Substitutions in an antibody Fv against a Bacteroidota HMA domain-containing protein

The target is an HMA domain-containing protein from Bacteroidota, possibly a single domain of it: MTLRIKIKNCTDCKMSITKEPEAVEAFINSKEKIEVETNDQEDNISINIGKNEDGTIYVQIWDALKTEYVIYKDGKNLFEEYL

The starting Fv, numbered sequentially along each chain, is: VH: QVQLVQSGAEVKKPGASVKVSCKAFGYTFTPGAMHWVRQAPGQGLEWVGWIFPLSGRTNYAQKFQGRVTMTRDTSISTAYMELSRLRSDDTAVYYCARYYVLKGNTFIWGQGTMVTVSS VL: DIQMTQSPSSVSASVGDRVTIACRASESVRKYLNWYQQRPGKAPQLLIYAASSLQSGVPSRFSGSGSGTDFTLTINSLQPEDFATYYCQQTNSRGSTFGGGTKLEIK

This is the structural model for those sequences.
Amino acid sequence: MTLRIKIKNCTDCKMSITKEPEAVEAFINSKEKIEVETNDQEDNISINIGKNEDGTIYVQIWDALKTEYVIYKDGKNLFEEYL
Amino acid sequence: QVQLVQSGAEVKKPGASVKVSCKAFGYTFTPGAMHWVRQAPGQGLEWVGWIFPLSGRTNYAQKFQGRVTMTRDTSISTAYMELSRLRSDDTAVYYCARYYVLKGNTFIWGQGTMVTVSS
Amino acid sequence: DIQMTQSPSSVSASVGDRVTIACRASESVRKYLNWYQQRPGKAPQLLIYAASSLQSGVPSRFSGSGSGTDFTLTINSLQPEDFATYYCQQTNSRGSTFGGGTKLEIK
Repeated sequence: MTLRIKIKNCTDCKMSITKEPEAVEAFINSKEKIEVETNDQEDNISINIGKNEDGTIYVQIWDALKTEYVIYKDGKNLFEEYL
Repeated sequence: QVQLVQSGAEVKKPGASVKVSCKAFGYTFTPGAMHWVRQAPGQGLEWVGWIFPLSGRTNYAQKFQGRVTMTRDTSISTAYMELSRLRSDDTAVYYCARYYVLKGNTFIWGQGTMVTVSS
Repeated sequence: DIQMTQSPSSVSASVGDRVTIACRASESVRKYLNWYQQRPGKAPQLLIYAASSLQSGVPSRFSGSGSGTDFTLTINSLQPEDFATYYCQQTNSRGSTFGGGTKLEIK
């Protein structure tokens, strides 16, 4: 079974997205969205939300257990170029 | 060619501060976190913290909270670590390190910067 | 914080021996476990990433295994140049943690 979580940037500013534990970061623009997808049925995807020093929002996503996951933007792996 | 080049050795007195630089060559600086790791003479590796160059967001090991500041200048692909209120047990080689993000999840290390704190 | 327990702290072996080094995490780190070799006076060098993937240029006598909490680095047919200290490393949302190191000494 596939778990999918959709996150949309409804702010007027860019939003930073961090994928852990790989420690990679990307921005998404206002009104853009991402989809976090995992093939496991475990409830262990964590999403931490906070503010950067400039007041923009960050979203930190990680899986602390055995689950692999992917973050998609527009159907493509957001970090494919980097991972 | 991908590499991280660090600033030269420093000798400091207790109570002073030191700022170590780490310049990146041959890859895109901003997507991956820059880690700082130290190693006291004859000791193991100790993580100091990381900075995300894109956002400037940082996370420090609890031991260094309040004494360490990590910054970067993306226009020159350079990360910085400043450690204040130096003590003799801060004597160590300080490394910057990061993922080499084009292939595999690998860390690339700078050459290290020796910081000596002595009276 | 995730604790990384590395054993043994040191080992003496002869050229040609098989050496096994263990690393245990206090909680699951999945496959996000690296192994490094550090020769005296040098920066650490990556040997194994993602628990079992061999870094380019590393001799095939090195191998890694494990997932979750228990990991092993194995050196088959030990060579004189393998005299070094070996570290495991994990990364999570709070940072990174290294094992205490294993010093490999050639008899």

All structures and binding outcomes here are predictions, with no affinity measurements behind them.

Light-chain R30S is predicted to be neutral. Arg30, in CDR-L1, has no consistent contact with the target, and serine only grazes the target loop from Ala64 to Thr67. Little seems to be lost or gained, and the starting design remains the parent sequence.

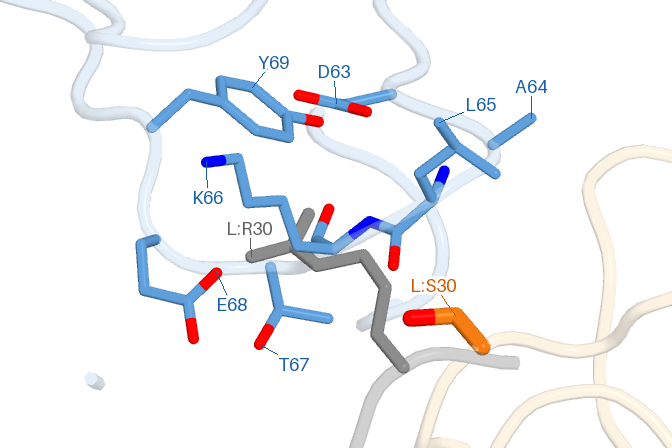
Light-chain R30S beside target residues Asp63 to Tyr69, with the old side chain gray, the new one orange and the target's residues blue. Throughout, dashed lines are the polar contacts of just the one model drawn; the discussion ignores those that don't recur across predictions.

Heavy-chain L54A is predicted to impair binding. Leu54, in CDR-H2, lies against the target strand at Glu25, Ala26 and Phe27. The mutant cannot be placed reliably on the target, but a methyl group is probably too small to cover that surface. Leucine stays.

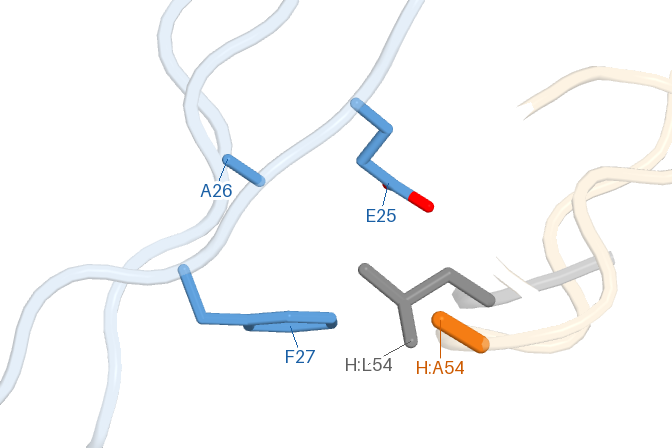
Heavy-chain L54A with target Glu25, Ala26 and Phe27.

Heavy-chain S55E + light-chain S28T underperforms in silico and is dropped. Ser55, in CDR-H2, hydrogen-bonds to target Glu25 through both backbone and side chain, whereas Ser28, in CDR-L1, has no regular target partner. Repulsion between the new glutamate and Glu25 is plausible, though the mutant's binding geometry is uncertain and neither substitution is tested alone.

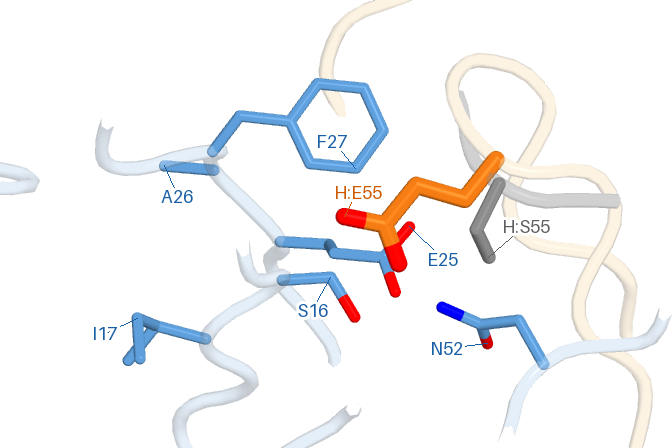
Heavy-chain S55E, overlaid on the parent's pose, near target Glu25, Phe27 and Asn52.

For heavy-chain P31I+V101K, the predicted effect is positive. In CDR-H1, Ile31 keeps proline's backbone hydrogen bond with target Glu25 and its contact with Tyr82, and also reaches Val24. In CDR-H3, Val101 contacts target Val24 and Tyr82 and forms a backbone hydrogen bond with Leu83; Lys101 instead rests against Glu22 and forms a salt bridge with Glu68. Better nonpolar packing, the charge pair or both could be responsible. This mutant becomes the parent sequence.

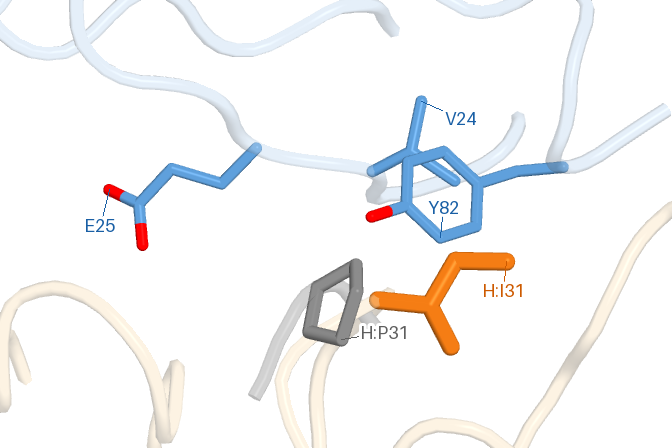
Heavy-chain P31I with target Val24, Glu25 and Tyr82.

Heavy-chain R57D is predicted to be strongly deleterious. Arg57, in CDR-H2, hydrogen-bonds to target Thr18, lies against Tyr58 and forms a salt bridge with Glu25. No dependable complex emerges with aspartate, which presumably lacks the reach and brings a like charge close to Glu25. Arginine is retained.

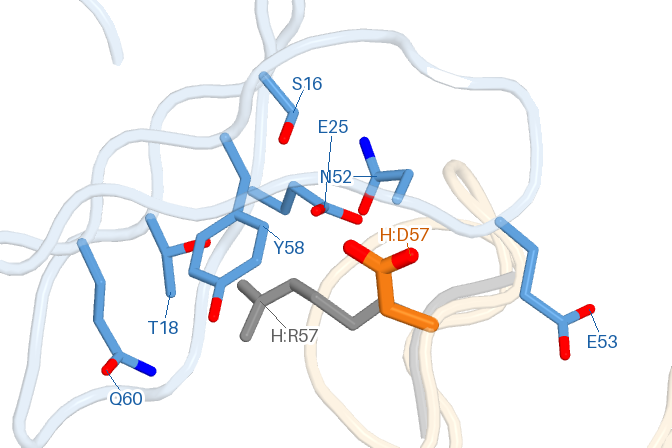
Heavy-chain R57D, overlaid on the parent's pose, near target Thr18, Glu25 and Tyr58.

Heavy-chain F52L outperforms the parent sequence in silico and is carried forward. Phe52, in CDR-H2, touches target Thr18, Ala23 and Glu25, while leucine keeps only Ala23 and Glu25. Elsewhere, light-chain Ser93 gains contact with target Trp62, and heavy-chain Arg57 loses its salt bridge. The smaller hydrophobic side chain may let the Fv settle more comfortably, but the contacts alone do not explain the gain.

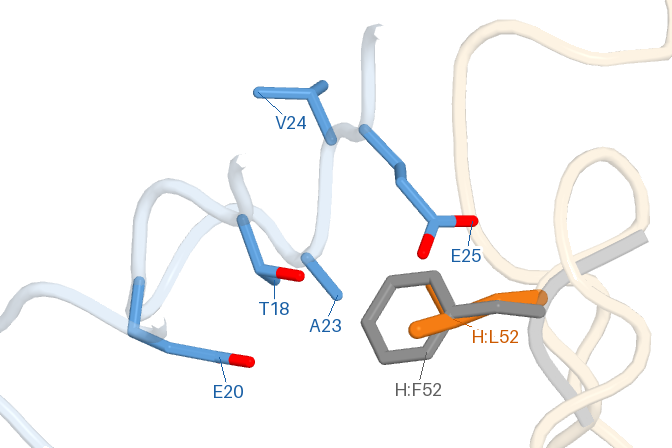
Heavy-chain F52L with target Thr18, Ala23 and Glu25.

The predicted effect of heavy-chain R57N is strongly negative, so the parent sequence stands. Arginine's hydrogen bond to target Thr18 and packing against Tyr58 give way to faint contact with Glu25 and Asn52, and light-chain Ser93 loses target Trp62. Since asparagine is uncharged and the salt bridge is already absent, arginine's length and hydrogen bonding appear to matter in their own right.

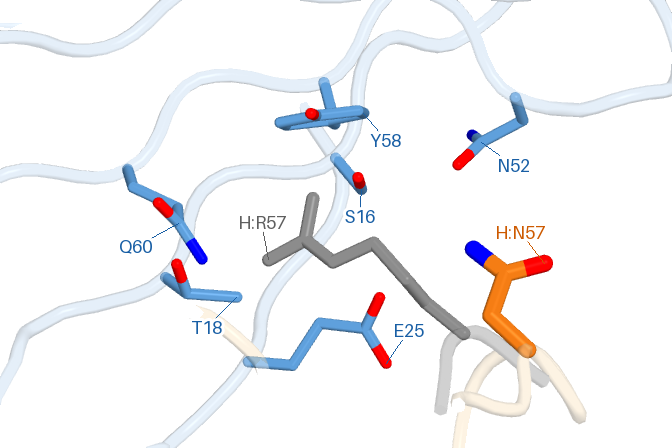
Heavy-chain R57N among target Thr18, Glu25, Asn52 and Tyr58.

Heavy-chain I31F is predicted to be harmful and is not adopted. Like isoleucine, phenylalanine forms the backbone hydrogen bond with target Glu25 and contacts Tyr82. It also reaches Val24, which Ile31 no longer does in this parent. Heavy-chain Ser55 gains contact with target Phe27, and light-chain Ser93 with target Glu20. These additions do not account for the decline; the rigid ring may simply fit less well.

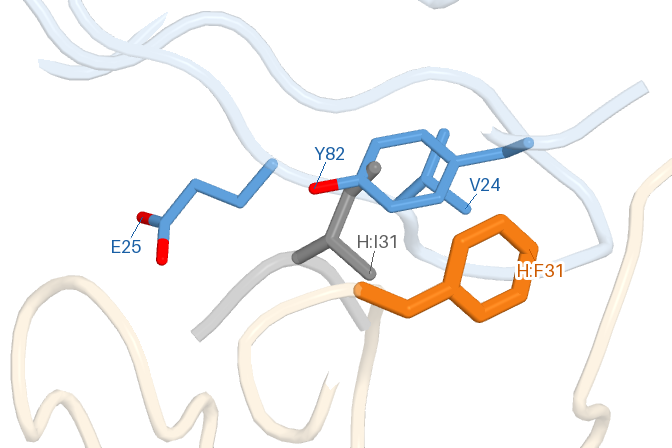
Heavy-chain I31F beside target Val24, Glu25 and Tyr82.

Heavy-chain S55R is predicted to impair binding severely. Serine hydrogen-bonds to target Glu25, and although arginine might seem a natural partner for that acid, the mutant finds no convincing orientation on the target. The site probably needs a small hydrogen-bonding group more than a complementary charge. Ser55 stays.

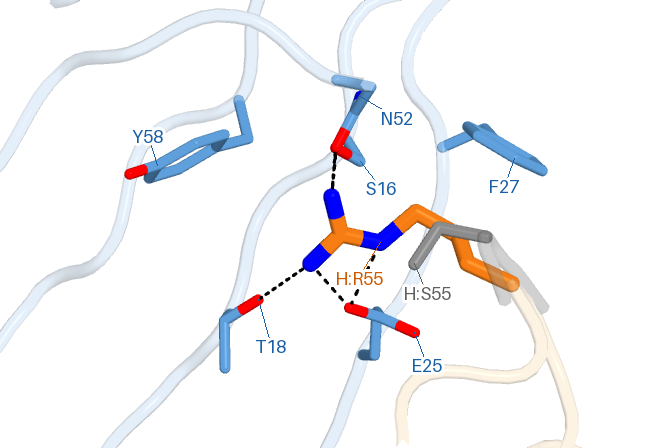
Heavy-chain S55R near target Glu25, Phe27 and Asn52.

Heavy-chain Y100N is predicted to be beneficial and enters the parent sequence. Tyr100, in CDR-H3, rests against target Tyr82, which asparagine only brushes. Heavy-chain Lys101 now contacts Tyr82, while light-chain Arg30 gains a hydrogen bond to the backbone of target Asp63 and contact with Leu65. In exchange, light-chain Lys31 loses target Lys66, and light-chain Tyr32 loses target Trp62 and its own bond to the Asp63 backbone. The benefit likely comes from neighbors rearranging once the ring is gone.

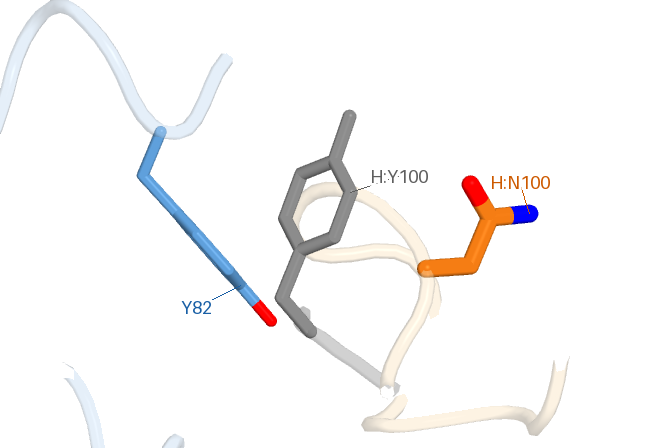
Heavy-chain Y100N with target Tyr82.

Light-chain Y32V underperforms in silico and is set aside. Tyr32, in CDR-L1, lies against target Pro21 and Thr67 and hydrogen-bonds to the latter. Valine makes no lasting contact, and light-chain Arg30 also loses its hydrogen bonds to the target backbone at Asp63 and Ala64. The ring and hydroxyl apparently span a gap that valine cannot, and may help position the loop.

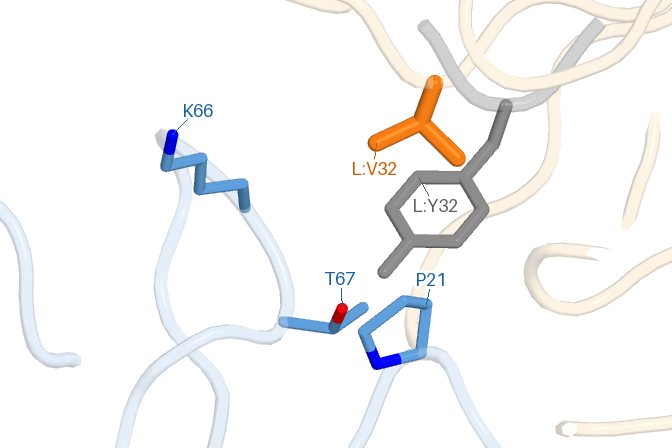
Light-chain Y32V with target Pro21, Lys66 and Thr67.

Heavy-chain S55R+K101E is predicted to be highly deleterious, and neither substitution is kept. In the parent sequence, Ser55 bonds to target Glu25 and Lys101 lies along target Tyr82 and Leu83; the mutant has no trustworthy bound structure. S55R is already very harmful alone in an earlier parent and could suffice here, leaving the effect of K101E unknown.

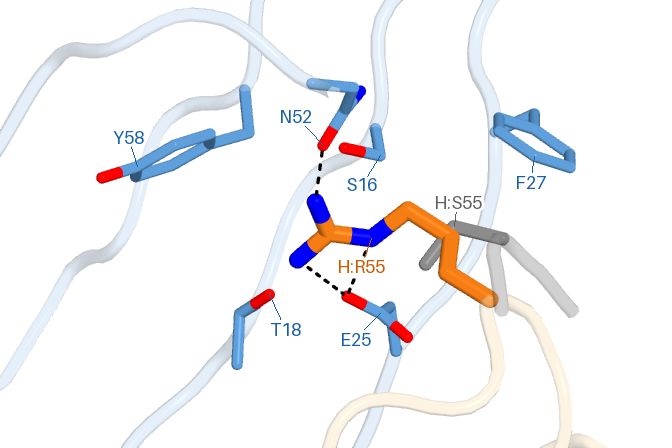
Heavy-chain S55R among target Thr18, Glu25, Phe27 and Tyr58.

With light-chain N92I, the predicted effect is negative. Asn92, in CDR-L3, sits against target Trp62, whereas isoleucine only skims Trp62 and Pro21. Its branched shape may pack poorly here despite being more hydrophobic. The parent sequence keeps asparagine.

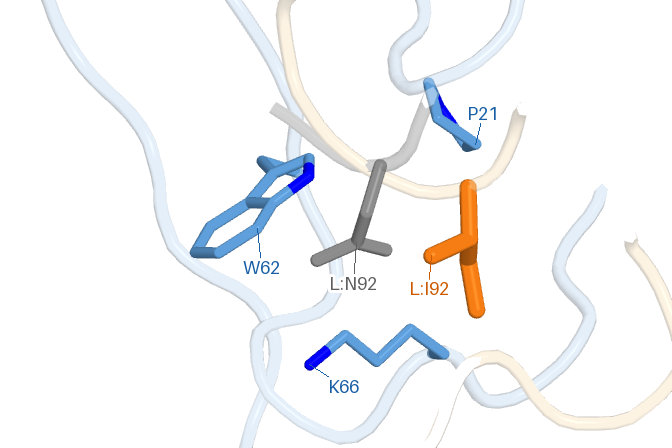
Light-chain N92I near target Pro21, Trp62 and Lys66.

Heavy-chain L52R + light-chain N92R underperforms by a wide margin in silico and is discarded. Leu52 contacts target Ala23 and Glu25, and Asn92 contacts target Trp62, but how the mutant would dock is unresolved. Long, charged side chains may disrupt either patch, and their effects cannot be separated.

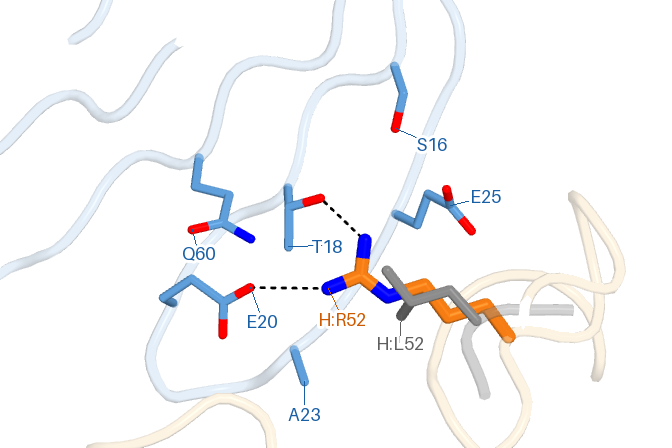
Heavy-chain L52R near target Thr18, Glu20, Ala23 and Glu25.

Heavy-chain Y99F is predicted to be harmless but no improvement, leaving the parent sequence unchanged. Either ring at this CDR-H3 position lies against target Glu22, which suggests that the hydroxyl is dispensable. Light-chain Asn92 loses contact with target Trp62 at no evident cost.

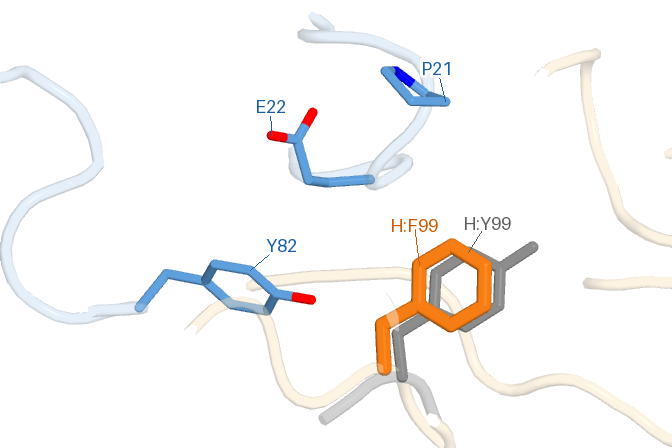
Heavy-chain Y99F with target Pro21, Glu22 and Tyr82.

The best design overall carries heavy-chain P31I+F52L+Y100N+V101K and the original light chain. It far outperforms the starting design in silico, with moderate confidence in the modelled interface. Its sequence is: VH: QVQLVQSGAEVKKPGASVKVSCKAFGYTFTIGAMHWVRQAPGQGLEWVGWILPLSGRTNYAQKFQGRVTMTRDTSISTAYMELSRLRSDDTAVYYCARYNKLKGNTFIWGQGTMVTVSS VL: DIQMTQSPSSVSASVGDRVTIACRASESVRKYLNWYQQRPGKAPQLLIYAASSLQSGVPSRFSGSGSGTDFTLTINSLQPEDFATYYCQQTNSRGSTFGGGTKLEIK

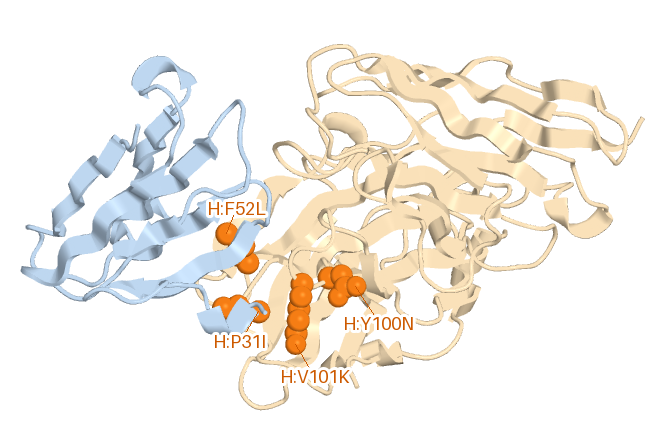
The whole final complex, with the target pale blue, the binder pale orange and side chains that differ from the start as orange spheres.

The predictions favor a heavy chain that follows the target strand from Ala23 to Phe27, with Ile31 and Ala33 pairing backbone to backbone with target Glu25 and Ala23. Aliphatic side chains suit this surface: isoleucine over phenylalanine at heavy-chain position 31, leucine over phenylalanine at 52, and leucine over alanine at 54. Beside them, the models prefer small, polar Ser55 for target Glu25 and long Arg57 for target Thr18 and Tyr58.

In CDR-H3, they accept tyrosine or phenylalanine at 99 and prefer asparagine to tyrosine at 100, with Lys101 and Leu102 covering the target's C-terminal end. On the light chain, they favor Tyr32 against target Pro21 and Thr67, and Asn92 against target Trp62. Light-chain Arg30 ends up engaging target Trp62 to Leu65, so its early tolerance of serine may no longer hold.

The predictions argue most strongly against shortening heavy-chain Arg57, placing arginine at heavy-chain 55, or introducing arginines together at heavy-chain 52 and light-chain 92. Extra bulk or an opposite charge is no assurance of better predicted binding, and both single substitutions that help replace an aromatic ring with something smaller.